Biochemist: The target is a PqqD family protein from Porphyromonas.

Target sequence: MRVKDNLSLRKIADEYIMIADVGDHLDYTKAIGLNETAVYLIESVQGKEFDAELWAKLLTERYEVSYEEALADVAKLIDKLREVGILE

Starting nanobody, numbered sequentially: EVQLVESGGGQVETGGSLRLSCQASGSISRIYAMAWFRQRPGKEREFVATILRGRGTTTYGSSVKGRFTISRDNAKSTVYLQMNSLKPEDTAVYYCYADGVVFSSWGQGTQVTVSS

Predicted complex (target, then binder):
């Protein structure tokens, strides 16, 4: 799976928003709020193919969580990103 | 769900110290980071400090670096903010924050007032 190329990551106050950049304006119909942990994962795979196991491994390395816990959390994030049409 | 309860706020004179506490409860095994934010009168909420799960990597906002220290006690599921050399511009409501991969939780806030 891959993150779509036409998306911008913006920081607004204490939150991050990923939103479509369609030339000279932003498409607010395809926006999702993200926290810093989710942004860490998104930035790790910009411009490349990835899978849930890649993200789970990154979480075990950064946060010292178990692989099983990390994989469960990653699956939930992937589901949310697919629902808003961010993944291809 | 994760619940956060702040304590330790109050009034203190310029140059004084306070220690804030934030106790987490609920699904605390799903917390990846805990942080402090503050909101000064008439201003947007701003980042103060964060501590990551595991090795406890910390990061500080530039206006508090060197004066504030974030720490945690895993046995009590509590994060602290030690605030030293307080200034009137540190007057704010201080919020505890926690996140995981798919959630963010905020405390109710605790008032800190620094008198000149």
């Amino acid at each position: 799976m891959r993150v779509k190329d036409n998306l911008s990551l913006r920081k607004i106050a204490d939150e991050y928003i990923m939103i479509a950049d369609v030339g000279d304006h932003l498409d607010y119909t395809k926006a999702i709020g993200l926290n810093e942990t989710a942004v860490y994962l998104i930035e790790s795979v910009q411009g490349k193919e990835f899978d849930a196991e890649l993200w789970a491994k990154l979480l075990t390395e950064r946060y010292e969580v178990s692989y099983e816990e990390a994989l469960a959390d990653v699956a939930k994030l992937i589901d949310k990103l697919r629902e808003v049409g961010i993944l291809e | 769900e994760v619940q956060l309860v702040e304590s330790g706020g109050g009034q203190v004179e310029t140059g004084g110290s306070l220690r804030l506490s934030c106790q987490a409860s609920g699904s605390i095994s799903r917390i990846y980071a805990m942080a402090w934010f503050r909101q000064r009168p008439g201003k947007e909420r701003e980042f103060v400090a964060t501590i990551l799960r595991g090795r406890g990597t910390t990061t500080y906002g530039s206006s508090v670096k060197g004066r504030f220290t974030i720490s945690r006690d895993n046995a009590k599921s509590t994060v602290y903010l030690q605030m030293n050399s307080l200034k009137p511009e540190d007057t704010a409501v201080y919020y505890c924050y926690a996140d995981g991969v798919v959630f963010s939780s905020w405390g109710q806030g605790t008032q800190v007032t620094v008198s000149s």

Structural biologist: Every structure and every effect on binding here is a computational judgment of a modelled interface, not a measurement.

Biochemist: I only have budget for candidates predicted to improve binding. Does the nanobody with R30M, Y32P and D99N qualify?

Structural biologist: It doesn't; predicted binding falls sharply. In CDR1, R30 forms a salt bridge with target D73, while Y32 hydrogen-bonds to that aspartate and lies against target L59, Y63 and V65. D99 in CDR3 hydrogen-bonds to target T37. With all three replaced, no reliable pose emerges, and the blame can't be divided.

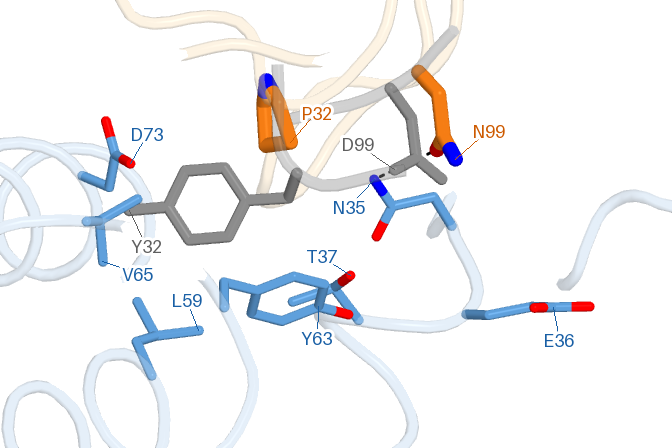
Y32P and D99N near target N35, T37, Y63 and D73, with old side chains gray, new ones orange and target residues blue. The close-ups each come from a single predicted structure, whose polar contacts are dashed; the description keeps to bonds found in a majority of the models.

Biochemist: Is the predicted effect of S29V, R30S and F103Y on affinity positive, negative or null?

Structural biologist: Negative. S29 in CDR1 has no stable contact, and F103 in CDR3 bonds to target N35 through its backbone. Serine can't replace R30's salt bridge to target D73, a plausible cost, but the candidate's placement is too uncertain to tell.

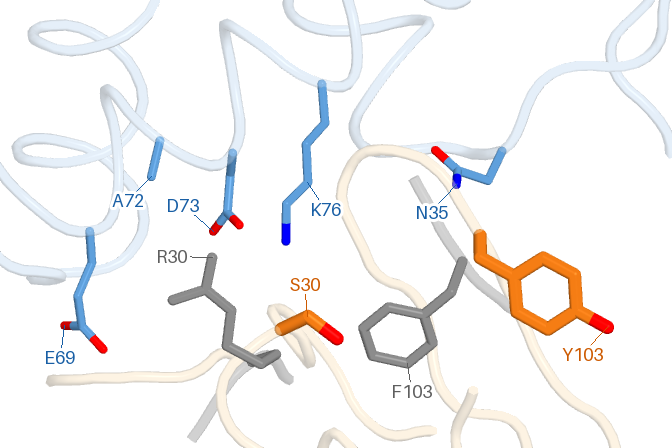
R30S and F103Y near target N35, E69 and D73.

Biochemist: Are A33R, V101I and F103D expected to be tolerated without loss of affinity?

Structural biologist: Yes, and predicted affinity even improves. Where A33 in CDR1 made no lasting contact, arginine forms a salt bridge with target E36. In CDR3, I101 keeps valine's contacts with target D73 and L77 and also reaches L59, while D103 preserves the backbone bond to target N35. Charge pairing and fuller hydrophobic contact may both help. This becomes the running best.

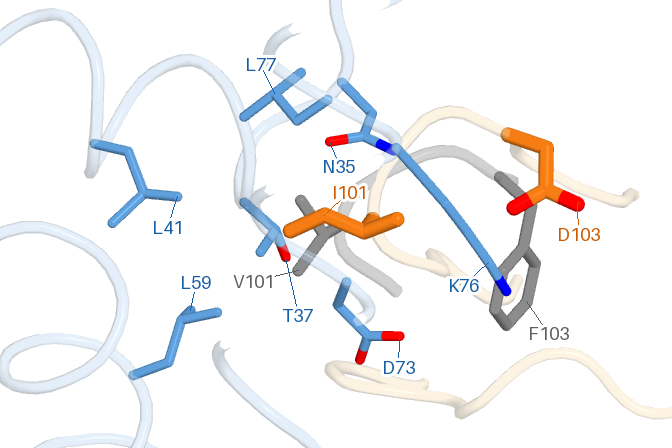
V101I and F103D near target N35, L59, D73 and L77.

Biochemist: In predicted binding, is R30G, D99F and I101F an improvement or a regression over the running best?

Structural biologist: A large regression. Glycine gives up R30's salt bridges to target E69 and D73. F99 bonds through its backbone to target N35, and F101 reaches target T37, A38 and L41, but the pose shifts and the nanobody's L52 leaves target R62. The new aromatic contacts apparently don't make up for the losses.

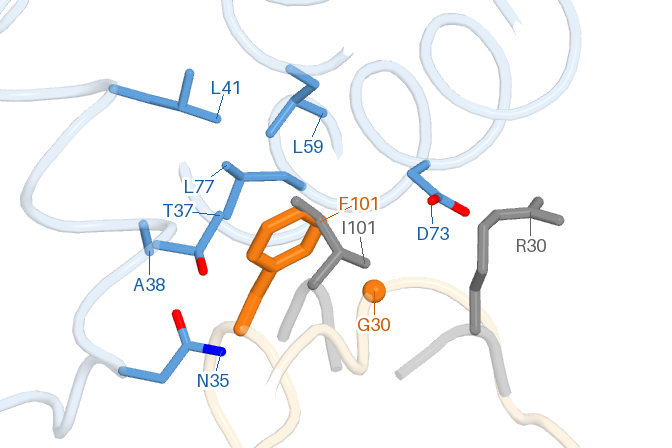
I101F and R30G near target T37, A38, L41 and D73.

Biochemist: Is I101V with D103F predicted to bind better, worse or the same as the running best?

Structural biologist: Worse. This restores two starting residues while keeping R33, so the arginine alone doesn't match the running best. V101 still touches target L59, D73 and L77, and F103 keeps the backbone bond to target N35. The local contacts explain little, though the nanobody's Y32 and L52 lose touch with target T37 and R62, respectively.

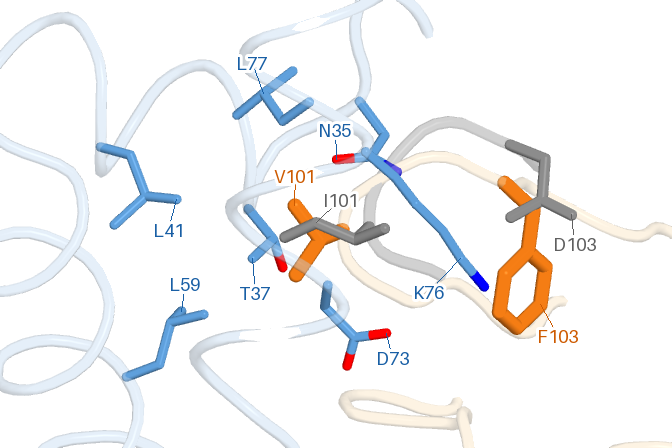
I101V and D103F near target N35, L59 and L77.

Biochemist: If R53P, D99V and I101F were made, would you expect a stronger or weaker binder?

Structural biologist: Much weaker, by prediction, with no dependable pose. R53 in CDR2 had rested against target Y63 and V65, D99 against N35, and I101 against L59, D73 and L77. Proline may strain the loop and phenylalanine may crowd the interface, but neither is tested alone.

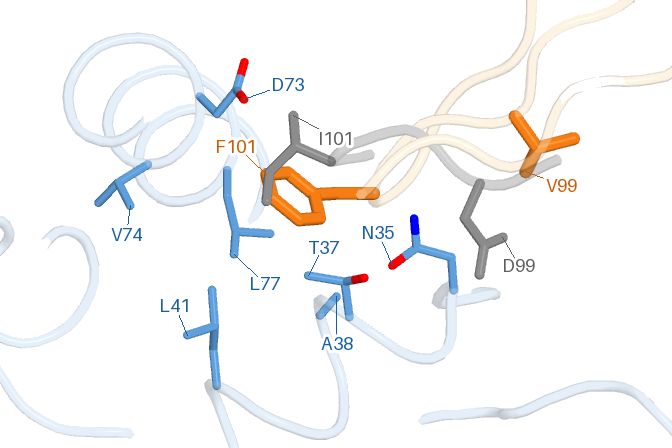
I101F and D99V near target N35, T37, D73 and L77.

Biochemist: Does G100S earn a place in my budget?

Structural biologist: It doesn't; computed binding goes down. Serine keeps this CDR3 glycine's backbone hydrogen bond to target N35 and adds no contact. Meanwhile the nanobody's R30 loses its salt bridge to target E69 and sits near the like-charged target K76. Perhaps even a small side chain here alters how the loops settle.

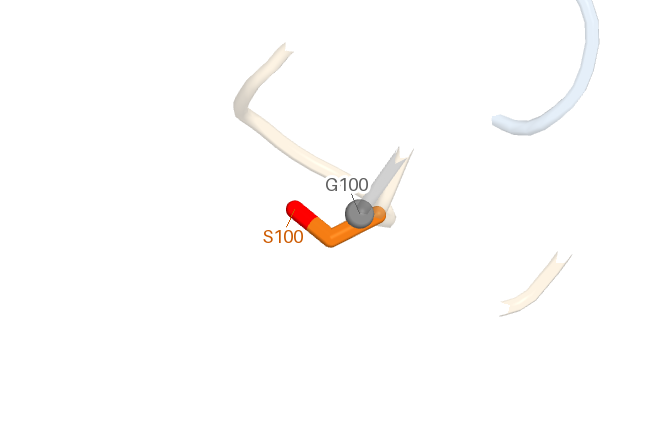
G100S, with no target residue close enough to be drawn.

Biochemist: Do R53E, G54Y and G100D have a positive, negative or null effect on modelled affinity?

Structural biologist: Strongly negative, and the candidate can't be placed with confidence. R53 had lain against target Y63 and V65, while G54 in CDR2 and G100 made backbone bonds to target Y63 and N35, respectively. Replacing flexible glycines and adding negative charge beside an acidic surface could each hurt.

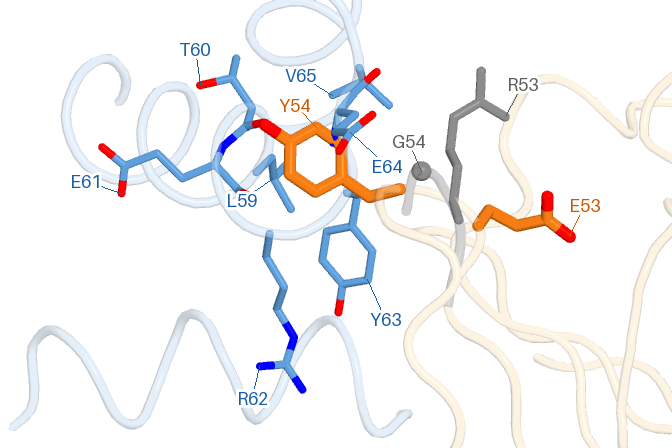
G54Y and R53E laid onto the earlier design's pose, near target Y63, E64 and V65.

Biochemist: Is D99E tolerated without a predicted loss of affinity?

Structural biologist: Yes, and modelled affinity rises. D99 touched target N35 but sat close to the like-charged E36. Glutamate, one carbon longer, keeps the N35 contact and hydrogen-bonds to the backbone of target E36 and T37, as well as to T37's side chain. These residues begin a helix, where free backbone NH groups welcome a carboxylate, so the extra reach probably explains the gain. This is the new running best.

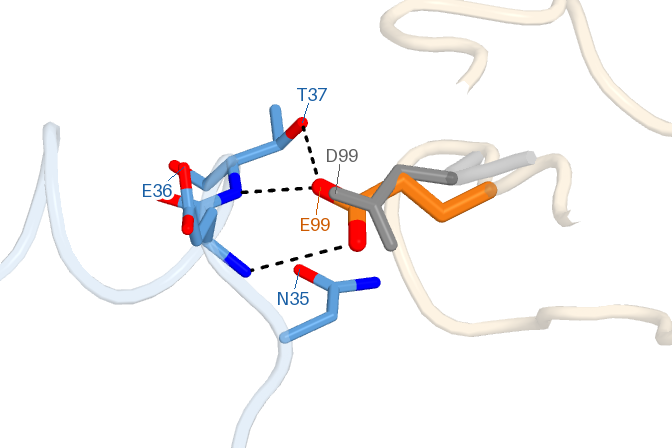
D99E beside target N35, E36 and T37.

Biochemist: Is G54R a predicted improvement or regression?

Structural biologist: A severe regression. Glycine only grazed target Y63 and E64, whereas arginine leans on E64 and forms a salt bridge with target E69. However, the nanobody's L52 loses target R62, and R53 loses target Y63 and V65. The new charge pair seems to come at the cost of CDR2's close fit.

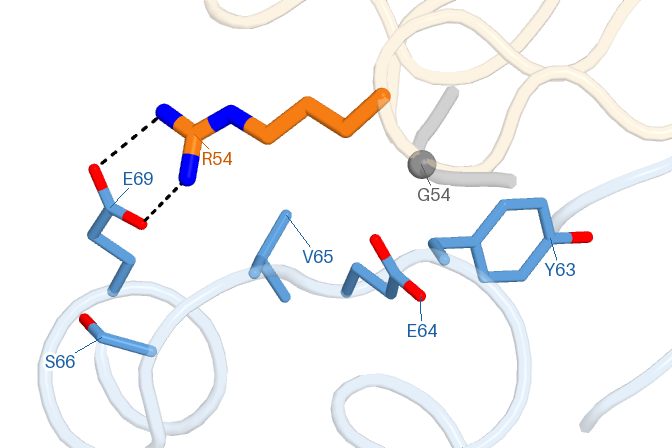
G54R near target Y63, E64 and E69.

Biochemist: Does Y32E come out better, worse or the same for predicted binding?

Structural biologist: Far worse, without a trustworthy pose. The tyrosine nestles among target T37, L59, Y63 and V65 and hydrogen-bonds to target D73. Glutamate would put a charge in that largely hydrophobic pocket, next to another carboxylate. This lone mutation suggests the interface depends heavily on Y32.

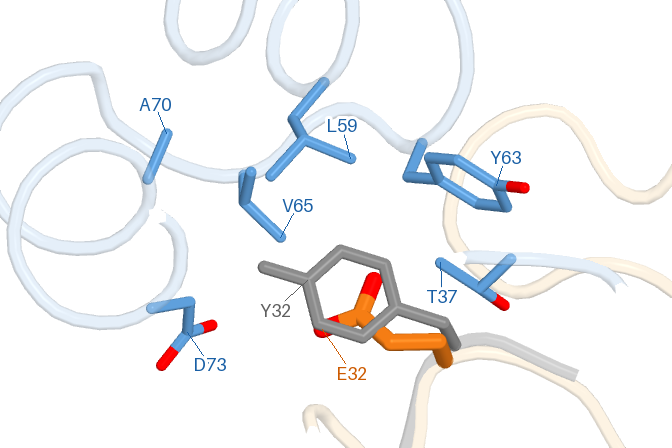
Y32E laid onto the earlier design's pose, near target L59, Y63, V65 and D73.

Biochemist: Would you expect R30W to make a stronger or weaker binder?

Structural biologist: Weaker, in the prediction. Arginine forms salt bridges with target E69 and D73 and hydrogen-bonds to E69's backbone; tryptophan finds no consistent contact. The nanobody's R53 picks up a salt bridge to target E69, apparently without compensating. Bulk seems a poor substitute for positive charge here.

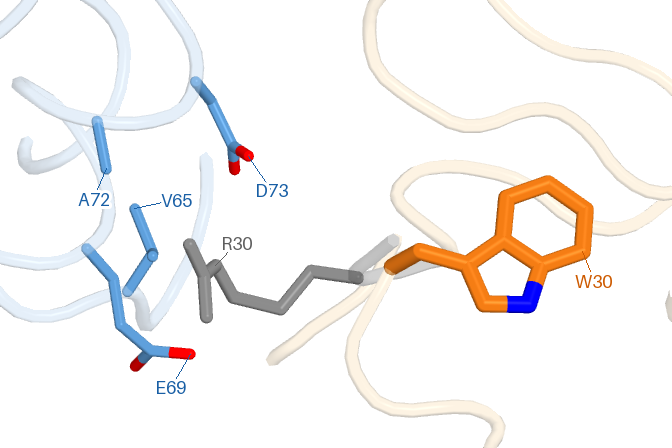
R30W near target E69 and D73.

Biochemist: Does R30D with Y32T and Y97M qualify for my budget?

Structural biologist: It doesn't; predicted binding drops steeply and the pose is unresolved. Aspartate would face target E69 and D73 with the same charge, and threonine is probably too short to fill Y32's pocket. Y97 in CDR3 only brushed target N35, so I suspect the CDR1 mutations, though they aren't isolated.

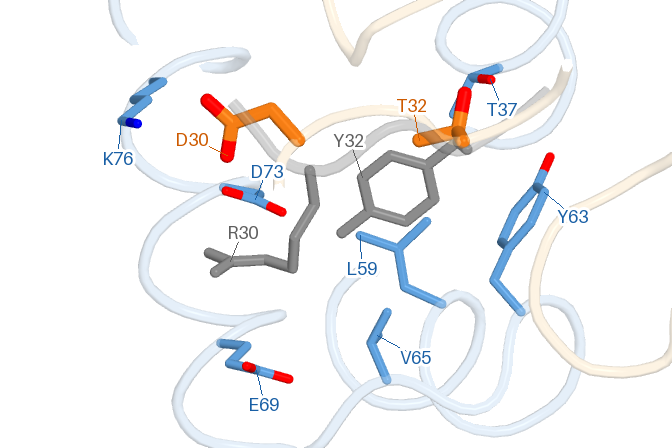
Y32T and R30D laid onto the earlier design's pose, near target Y63, E69 and D73.

Biochemist: Is the computed effect of E99Y on affinity positive, negative or null?

Structural biologist: Very negative, with no convincing binding mode. Tyrosine removes the carboxylate that hydrogen-bonds to target E36 and T37. A bulky, neutral ring is presumably unable to cap that helix the same way.

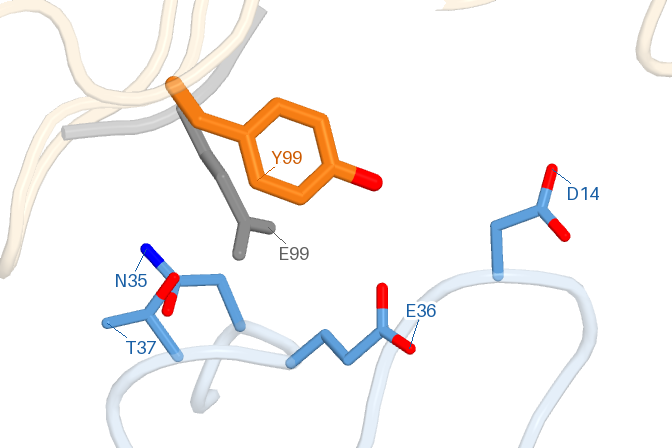
E99Y near target N35, E36 and T37.

Biochemist: Are R30P, L52D and E99K expected to be tolerated?

Structural biologist: No, much of the predicted affinity is lost, and no firm pose remains. Proline removes R30's salt bridges, and aspartate replaces the CDR2 leucine lying against target R62 and Y63. Lysine might seem a partner for target E36, but it can't accept the backbone hydrogen bonds that E99 does. Any of these could contribute.

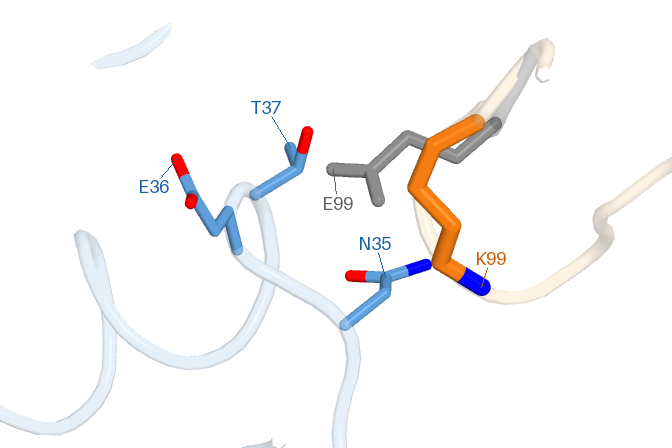
E99K laid onto the earlier design's pose, near target N35, E36 and T37.

Biochemist: Is I28S with V102Y a modelled improvement or regression?

Structural biologist: An improvement in predicted binding. Neither residue at CDR1 position 28 makes a stable contact. In CDR3, valine touched only target L77, while tyrosine spreads across target L34, L77 and K80 and adds a backbone bond to N35. The nanobody's D103 also regains its own backbone bond to target N35. The ring's wider coverage is the likelier cause, though I28S may contribute. Both carry forward into the running best.

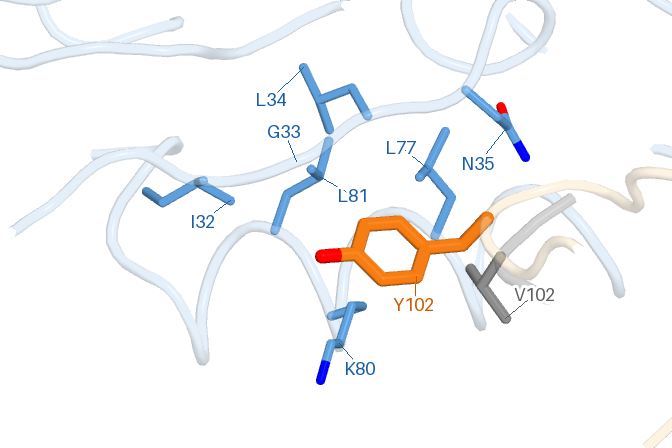
V102Y near target L34, N35, L77 and K80.

Biochemist: Is Y32V with I101V predicted to bind better, worse or the same?

Structural biologist: Much worse. V32 still touches target T37 and Y63, but loses L59, V65 and the hydrogen bond to D73. V101 keeps isoleucine's partners, so an underfilled pocket at position 32 is the more plausible cause, although I101V also appears in an earlier losing candidate.

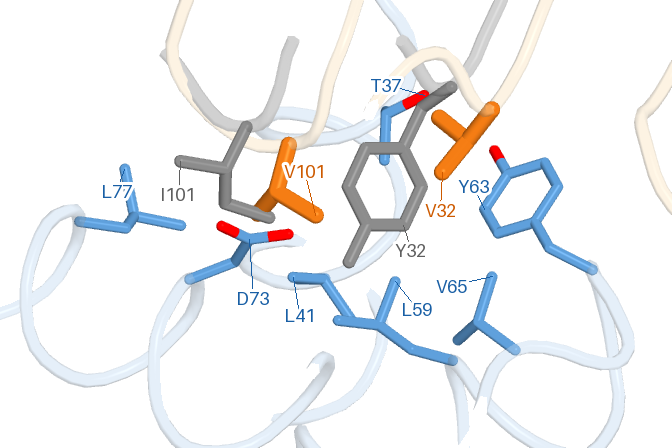
I101V and Y32V near target T37, L59, Y63 and D73.

Biochemist: Would L52V give a stronger or weaker binder in the model?

Structural biologist: Far weaker, as modelled. Leucine reaches target R62 and Y63, while the shorter valine holds neither, and the nanobody's E99 loses a hydrogen bond to target T37. Being hydrophobic is apparently not enough without the length.

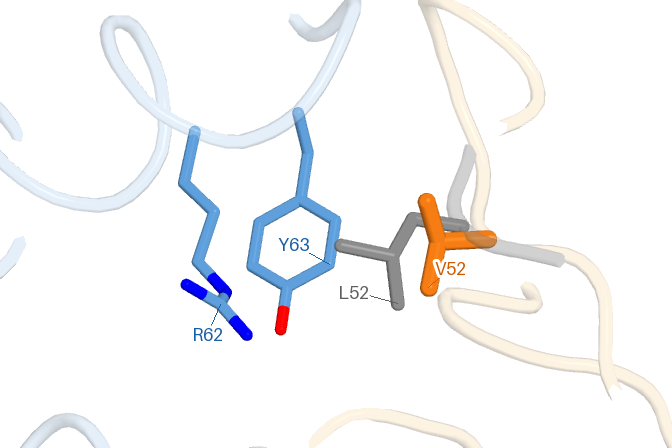
L52V near target R62 and Y63.

Biochemist: Which design is best overall?

Structural biologist: The one carrying I28S, A33R, D99E, V101I, V102Y and F103D. It has a confidently modelled interface and is predicted to bind far better than the start.

Its sequence is: EVQLVESGGGQVETGGSLRLSCQASGSSSRIYRMAWFRQRPGKEREFVATILRGRGTTTYGSSVKGRFTISRDNAKSTVYLQMNSLKPEDTAVYYCYAEGIYDSSWGQGTQVTVSS

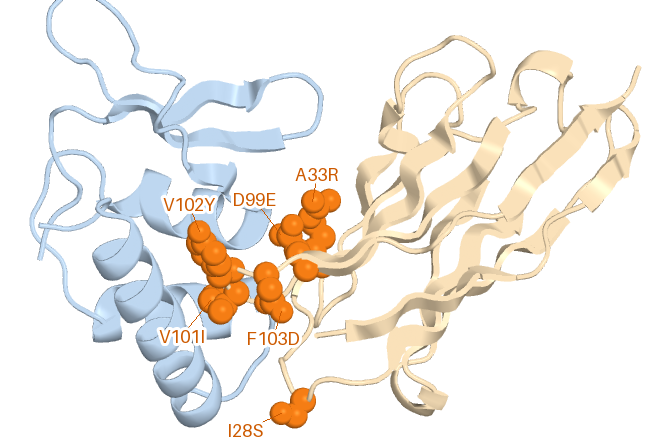
The final complex, with the target pale blue, the nanobody pale orange and side chains that differ from the start as orange spheres.

Biochemist: What does this target want from a binder?

Structural biologist: The predictions favor positive charge facing its acidic patches, with the nanobody's R30 meeting target E69 and D73, R33 meeting E36, and R55 meeting E64. They favor tyrosine at position 32, filling the pocket of target L59, Y63 and V65 while bonding to D73, and leucine at 52 to reach target R62 and Y63.

In CDR3, they favor glutamate at 99 to cap the helix at target E36 and T37, with backbone bonds from G100, Y102 and D103 to target N35. I101 and Y102 supply hydrophobic bulk around target L77, though they, like R33 and D103, arrive only alongside other mutations.

The predictions argue against removing the charge at 30, shrinking or charging 32, shortening 52, putting a ring at 99, or replacing the glycines at 54 and 100. Even a new salt bridge can be a poor trade when neighboring residues lose their fit.